# Reading a Nanobody Interface, One Change at a Time

## The starting design and how it sits

The starting design is a nanobody, a single antibody domain that reaches its target through three loops, CDR1, CDR2 and CDR3. Its target is the cytotoxic translational repressor of a toxin-antitoxin stability system, from an unclassified Candidatus Nanohaloarchaea; the chain used may be one domain of it.

Target sequence: MNYSFKETAKNSLEELDVDEVKEILRLIEEMIEEGFSHPKVKMIKERNGDWVYRLKVDRENTNHRVFLDYVEGDIKILDIMHRDVAYEGKYGNG

Starting nanobody: QVQLVESGGGLVQAGGSLRLSCAASGSIFGLFVEGWYRQAPGKQRELVAAITSIEITFYADSVKGRFTLSRDNAKNTVYLQMNSLKPEDTAVYYCNVSYKRDYWGQGTQVTVSS

Residues are numbered sequentially along each chain, not by an antibody scheme. Every pose here is modelled, and every reported effect on binding rests on a computed interface score, not an experiment.

In the model, the nanobody lies mainly against target helices. From CDR2, I56 covers the target's K10, L13 and E14, F58 sits on V18 and V21, I54 meets F5 and T52 meets L25. From CDR1, F32 lies over K22, L25 and R26, and V33 touches K22. CDR3 is more polar: N96 and S98 hydrogen-bond to the target's K22, D102 forms a salt bridge with that same lysine, and K100 pairs with E33.

## The CDR2 ridge and its CDR1 neighbour

What happens if the residue over the target's K10, L13 and E14 becomes aromatic and gains a hydroxyl, I56→Y?

Prediction: the mutant is far less likely to bind, by the model. I56 has three target neighbours in the parent sequence, but Y56 has no reliable placement. The added polar hydroxyl may suit this greasy contact poorly. The parent sequence stays as it was.

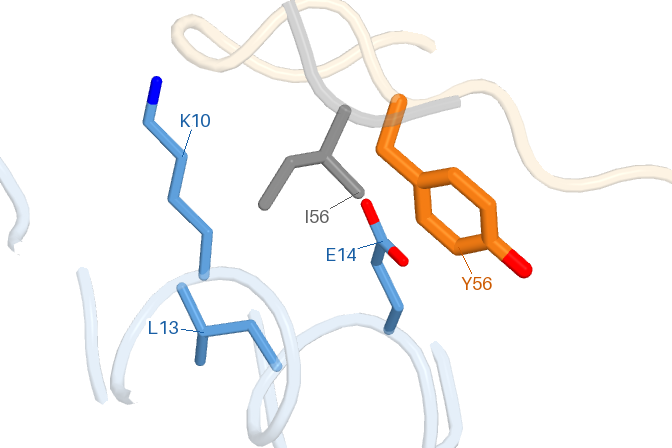
I56→Y near the target's K10, L13 and E14, with the old side chain gray, the new one orange and the target's residues blue. Here and below, any dashes link polar atoms that lie close in one sampled model; the discussion ignores those that don't recur across predictions.

And if one large aromatic replaces another in CDR1, F32→W?

Prediction: predicted affinity is essentially unchanged, so the parent sequence stays. W32 keeps the target's L25 and R26, gives up K22 and picks up E29, while the binder's T52 loses L25. Both side chains are large and aromatic, which probably explains the near tie.

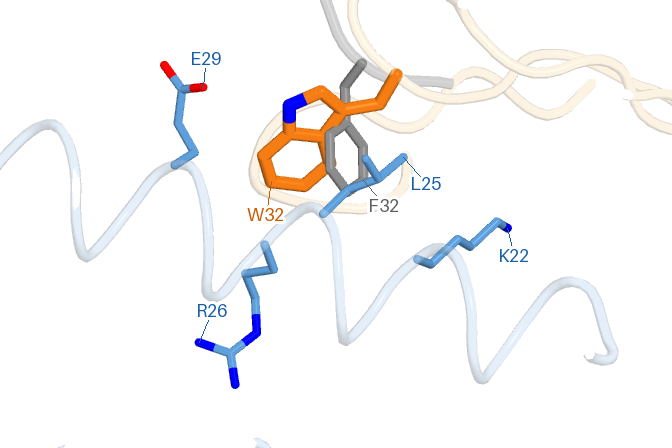
F32→W beside the target's K22, L25, R26 and E29.

The target's K10 is positively charged. Does a negative partner help, I56→D?

Prediction: this is a poorer predicted binder, and it is set aside. D56 does form a salt bridge with the target's K10 and packs against F5, but it loses L13 and E14. The whole pose shifts: V33 reaches L25 and S53 hydrogen-bonds to E29, while F32 loses all its listed contacts. One new charge pair probably doesn't repay the lost hydrophobic contact.

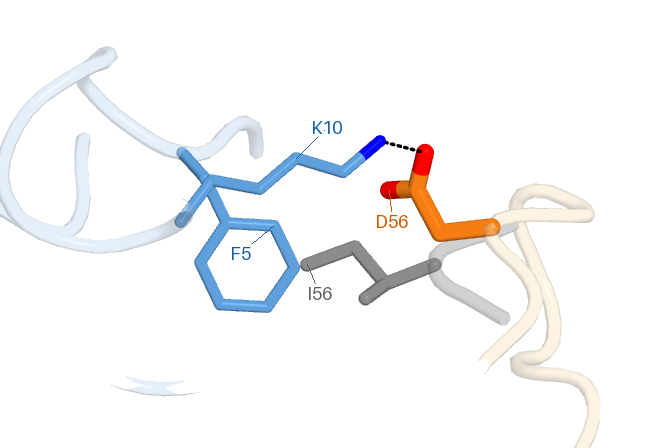
I56→D near the target's F5 and K10, with the old binder laid onto the new pose.

Now two changes together, V33→W/F58→N. Can the interface take a bulky ring in CDR1 and a small polar group in CDR2?

Prediction: the pair is predicted to destabilize the complex severely, and the parent sequence stands. V33 touches the target's K22 and F58 covers V18 and V21; neither replacement has a dependable position. A polar amide is an unlikely match for two valines, but this mutant alone can't say which change does the harm.

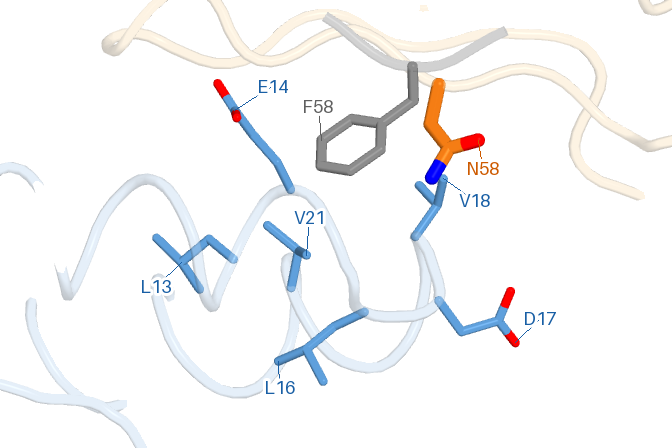
F58→N near the target's L13, E14, L16, D17, V18 and V21.

## CDR3 at K22, with CDR2 alongside

S98 hydrogen-bonds to the target's K22. What if it becomes a lysine too, S98→K?

Prediction: predicted affinity is far lower, and the change is not kept. The model finds no trustworthy position for K98. Two positive side chains facing each other should repel, a simple likely reason.

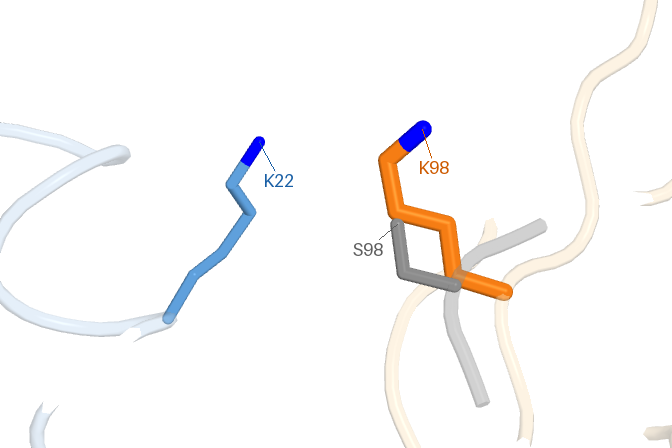
S98→K beside the target's K22.

Three changes next, T52→I/I56→F/S98→A. What does a greasier binder surface do?

Prediction: the mutant is about as likely to bind as the parent sequence, by the model, so nothing is carried forward. I52 moves from the target's L25 to V21, F56 keeps L13 and E14 but not K10, and A98 swaps its hydrogen bond to K22 for packing. F32 loses its contacts while L31 gains Y3, F5 and L25. These gains and losses may roughly cancel.

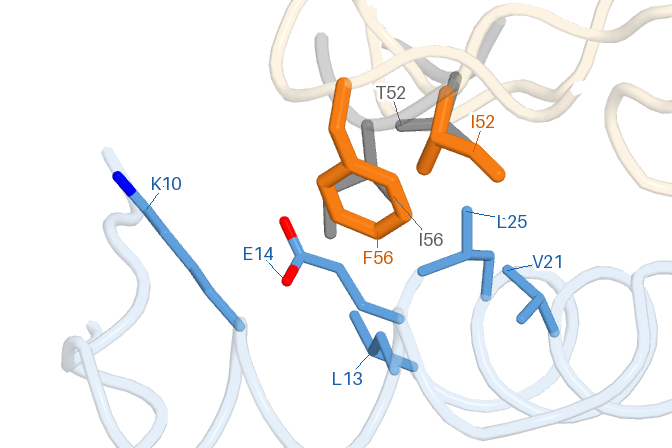
I56→F and T52→I near the target's K10, L13, E14, V21 and L25.

Can CDR2 be rebuilt more broadly, with T52→M/I54→W/F58→V?

Prediction: again there is no clear difference in predicted affinity, and the parent sequence remains. W54 spreads over the target's K10, L13 and L25, and M52 packs on V21, but V58 only grazes V18. L31 again takes up Y3, F5 and L25 as F32 lets go. The larger ring at 54 may offset the smaller side chain at 58.

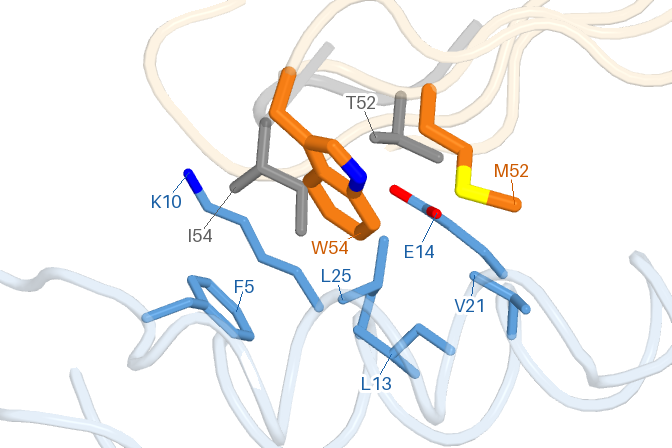
I54→W and T52→M near the target's F5, K10, L13, E14, V21 and L25.

What does the asparagine at 58 do on its own, F58→N?

Prediction: it is a far poorer predicted binder, and it is dropped. With nothing else altered, the contact with the target's V18 and V21 gives way to an uncertain pose. This change alone is therefore enough to undo the modelled interface, probably because a small polar group replaces a hydrophobic ring.

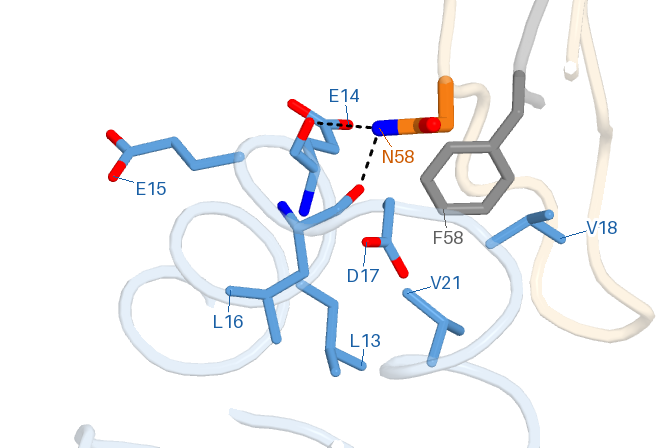
F58→N near the target's L13, E14, E15, L16, D17, V18 and V21.

How much side chain is needed at 56 and 96, given I56→A/N96→G?

Prediction: the mutant is less likely to bind, by the model, and the parent sequence holds. A56 still meets the target's K10 and E14 but loses L13, and G96 loses the hydrogen bond to K22. T57 gains a backbone hydrogen bond to E14, and F58 gains L13. Both positions lose side-chain contact, so the blame can't be divided.

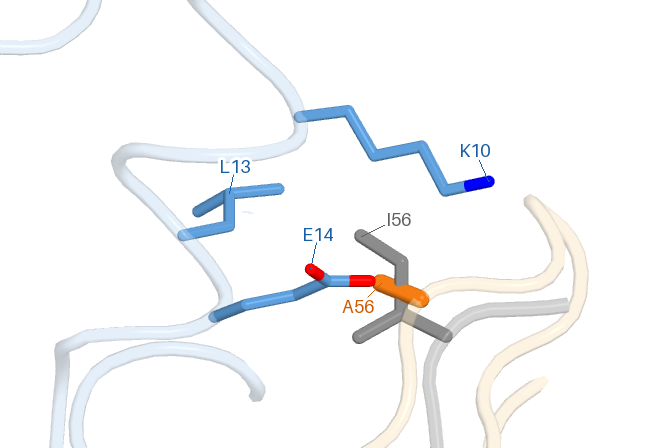
I56→A near the target's K10, L13 and E14.

## CDR1, position 58 and the charged edge

What if CDR1 gains a proline and an asparagine while the ring at 58 grows, L31→P/V33→N/F58→W?

Prediction: the trio is predicted to destabilize the complex strongly, and it is not adopted. In the parent sequence L31 only brushes the target's E29, V33 packs on K22, and F58 on V18 and V21. None of the three replacements lands convincingly. The larger ring may crowd its site, but the changes aren't separated.

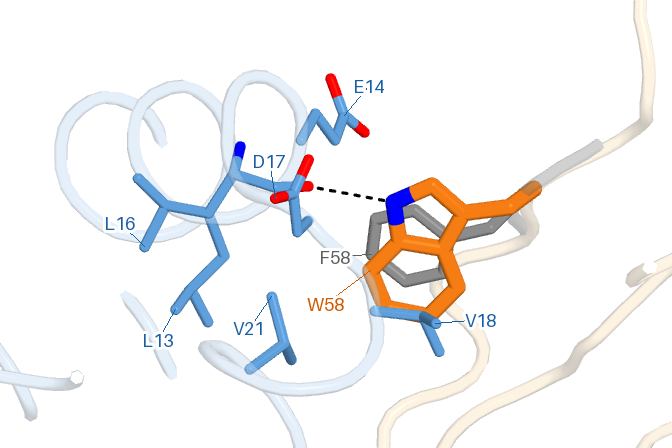
F58→W near the target's L13, E14, L16, D17, V18 and V21.

Would a long positive side chain find the target's E14, I56→R/S98→Q?

Prediction: predicted affinity is far lower, and the parent sequence is kept. Neither R56 nor Q98 has a confident position. R56 would bring positive charge close to the target's K10, a possible cost, though S98→Q may contribute too.

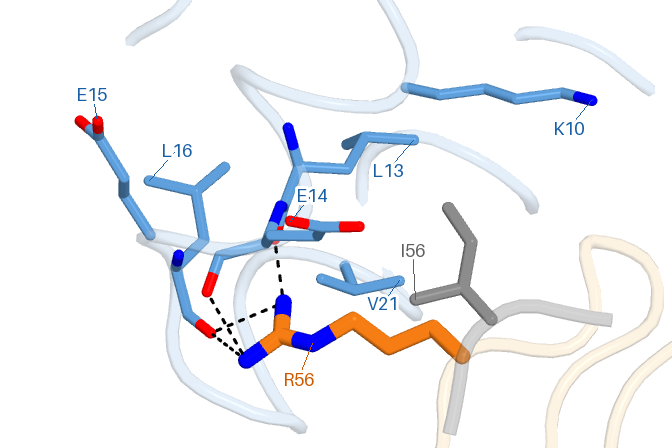
I56→R near the target's K10, L13, E14, E15, L16 and V21.

What if one salt bridge is removed and a negative charge placed elsewhere, T52→M/I56→E/K100→L?

Prediction: this is a much poorer predicted binder, and it goes no further. K100 pairs with the target's E33 in the parent sequence, and uncharged L100 can't replace that bond. E56 also puts charge where I56 meets L13. Either could matter, and the modelled pose is too uncertain to choose.

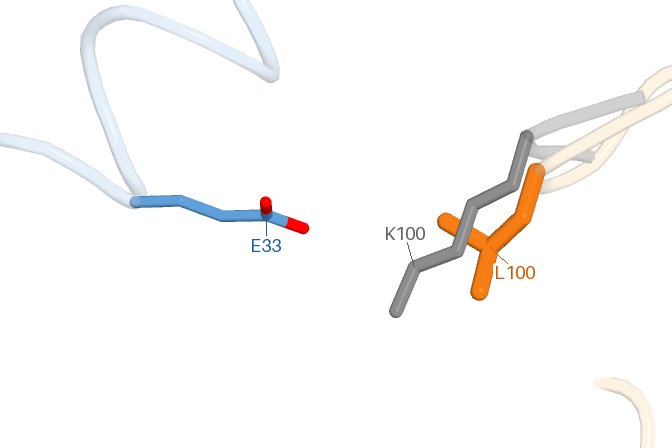
K100→L near the target's E33, with the mutant laid onto the earlier design's pose.

## Three loops adjusted together

Now F32→H/E55→D/I56→V. What do a smaller ring, a shorter acid and a trimmed hydrophobic do together?

Prediction: the mutant is more likely to bind, by the model, and all three changes enter the parent sequence. H32 packs on the target's L25 and E29, V56 keeps K10 and E14, and D55, like E55, has no steady contact. F58 adds L13, while S98 loses its hydrogen bond to K22. The contacts don't clearly explain the gain, and credit stays shared.

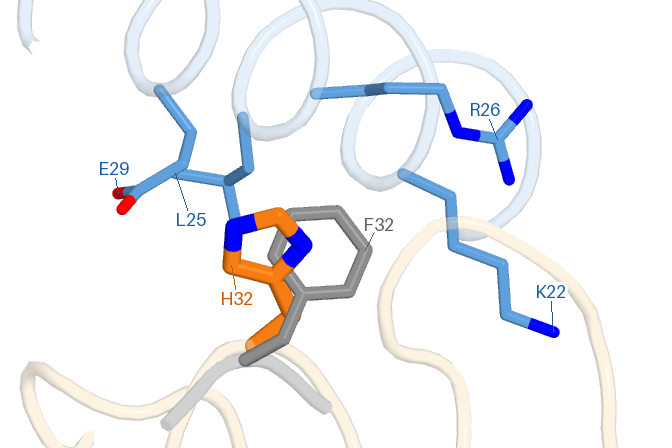
F32→H beside the target's K22, L25, R26 and E29.

From this new parent, does extra polarity help, T52→N/F58→Y/R101→D?

Prediction: the complex is predicted to be greatly destabilized, so the parent sequence is unchanged. F58 packs on the target's L13, E14, V18 and V21, and T52 on L25; R101 touches nothing steadily. No replacement has a reliable pose. Added polarity beside hydrophobic residues may be costly, but no single change is isolated.

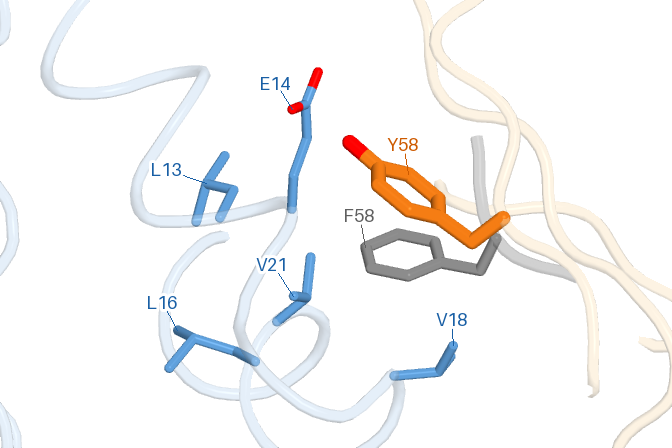
F58→Y near the target's L13, E14, L16, V18 and V21, with the mutant laid onto the earlier design's pose.

Can CDR2 take a proline and a reshaped hydrophobic, A50→P/I54→L?

Prediction: predicted affinity drops sharply, and both changes are discarded. P50 still meets the target's V18, but L54 trades F5 and K10 for Y3 as the pose shifts. L31 gains E29 and I32, while V56 loses E14 and S98 loses K22. The contacts show the displacement without revealing which change causes it.

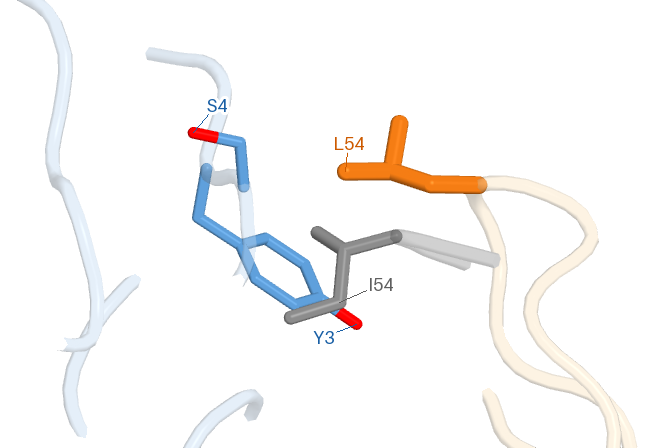
I54→L near the target's Y3 and S4, with the old binder laid onto the new pose.

## The CDR3 ring site and the CDR2 backbone site

S98 now merely packs on the target's K22. What does a large aromatic do there, S98→Y?

Prediction: it is a better predicted binder, and Y98 joins the parent sequence. The ring covers both K22 and R26, and neighbouring Y99 gains a hydrogen bond to E29. An aromatic face can sit favourably against positively charged side chains, a likely reason for the gain.

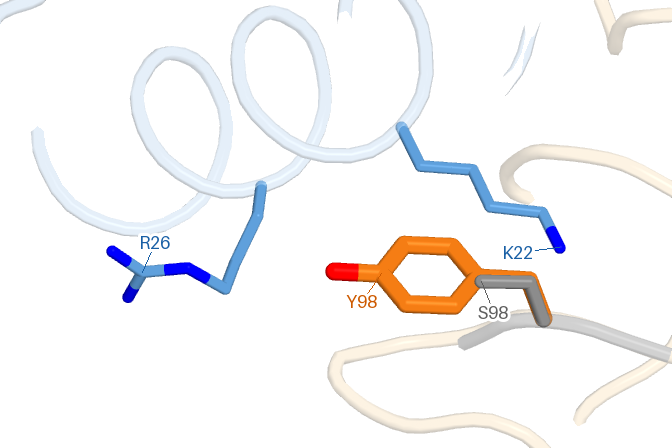
S98→Y beside the target's K22 and R26.

What if position 58 trades its greasy ring for a polar one, E34→R/F58→H?

Prediction: the pair is predicted to stabilize the complex further, and both changes carry forward. The H58 side chain hydrogen-bonds to the backbone of the target's L13, E14 and L16 and still packs on E14 and V18. L31 gains Y3, F5 and L25, though H32 loses L25 and E29, and Y99 loses E29. R34 has no steady contact, so the new polar bonds are the likelier source, but the pair is untested apart.

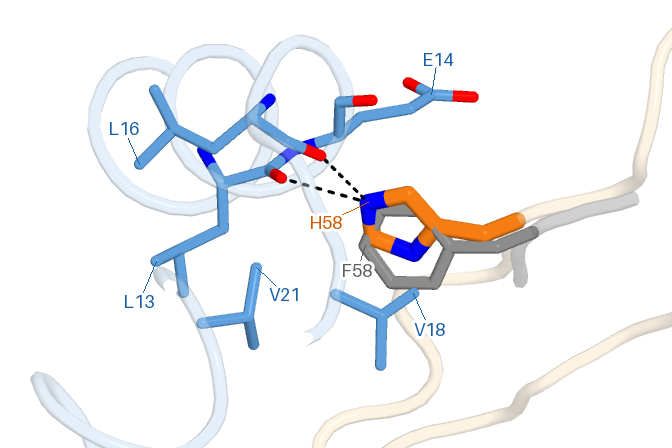
F58→H near the target's L13, E14, L16, V18 and V21.

## The CDR1 tip and the CDR3 charge pair

L31 now packs on the target's Y3, F5, L25 and I28. What if that side chain disappears, L31→G/V56→I?

Prediction: the mutant is far less likely to bind, by the model, and the parent sequence stays. G31 keeps a backbone hydrogen bond to E29 and adds one to Y3, but its hydrophobic packing is gone. I56 holds the same three target residues as V56. H58 also loses two of its backbone partners, L13 and E14. The missing leucine is the likelier cause, though not an isolated one.

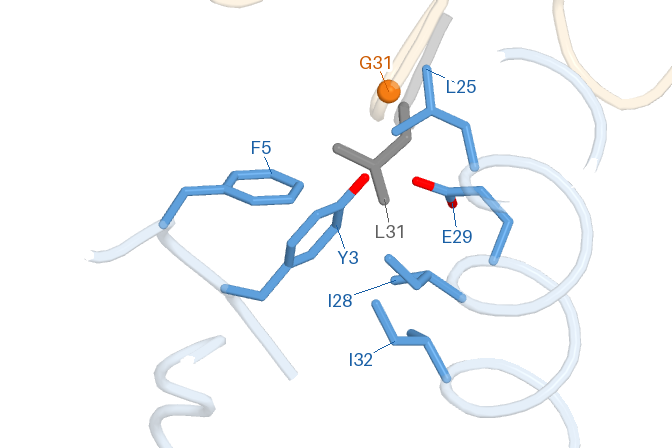
L31→G near the target's Y3, F5, L25, I28, E29 and I32.

Finally, A50→V/Y98→F/D102→G. How does the interface respond to a hydroxyl removed and a charge erased?

Prediction: this is a poorer predicted binder, and none of it is kept. V50 still packs on the target's V18, and F98 still covers K22 and R26. G102, however, can't form the salt bridge that D102 makes with K22. That lost charge pair is the plainest suspect, without proof from a single change.

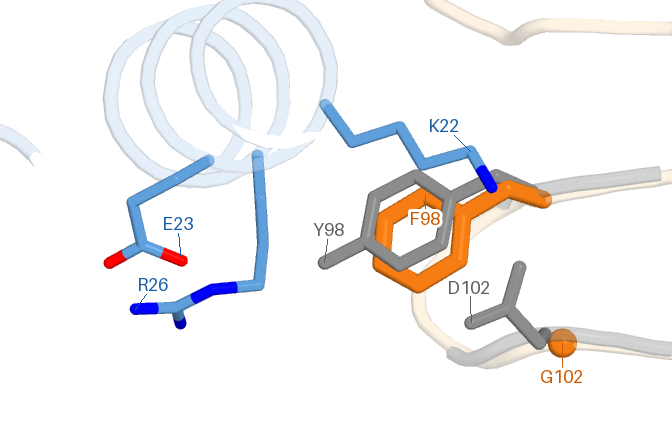
Y98→F and D102→G near the target's K22, E23 and R26.

The best design overall is therefore the parent sequence carrying F32→H, E34→R, E55→D, I56→V, F58→H and S98→Y. By the model, it is far more likely to bind than the starting design.

Final nanobody: QVQLVESGGGLVQAGGSLRLSCAASGSIFGLHVRGWYRQAPGKQRELVAAITSIDVTHYADSVKGRFTLSRDNAKNTVYLQMNSLKPEDTAVYYCNVYYKRDYWGQGTQVTVSS

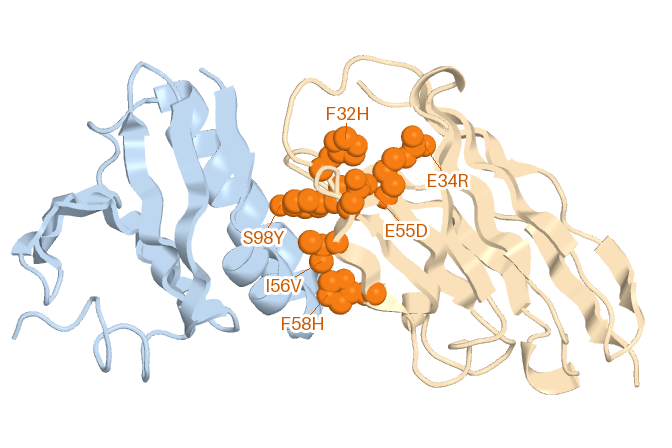
The whole final complex, with the target pale blue, the binder pale orange and the side chains that differ from the start shown as orange spheres.

## What this target wants from a binder

The predictions favor a compact hydrophobic at binder position 56, over the target's K10, L13 and E14. Isoleucine and valine both serve; tyrosine and aspartate each fare worse alone, and arginine and glutamate appear only in failing combinations. Phenylalanine is tolerated in company.

Position 58 favors a side chain that fits beside the target's V18 and reaches nearby backbone. Histidine does both, while asparagine fails alone, so polarity by itself is not enough. Tyrosine and tryptophan fail only in groups, which leaves them less certain.

At 98, facing the target's K22 and R26, the predictions favor an aromatic and warn against lysine. Around it, they favor keeping D102 for K22 and K100 for E33, though each loss is seen only alongside other changes. At 31, leucine suits the pocket of Y3, F5, L25 and I28, with similar doubt about glycine. Position 32 is more forgiving: tryptophan matches phenylalanine, and histidine sits in an improved trio.

In short, the predictions favor modest hydrophobics over the target's greasy helix faces, an aromatic over its positive patch, and opposite charges at its lysine and glutamate. They advise against like charges at K22 and against trading hydrophobic contact for a lone polar group.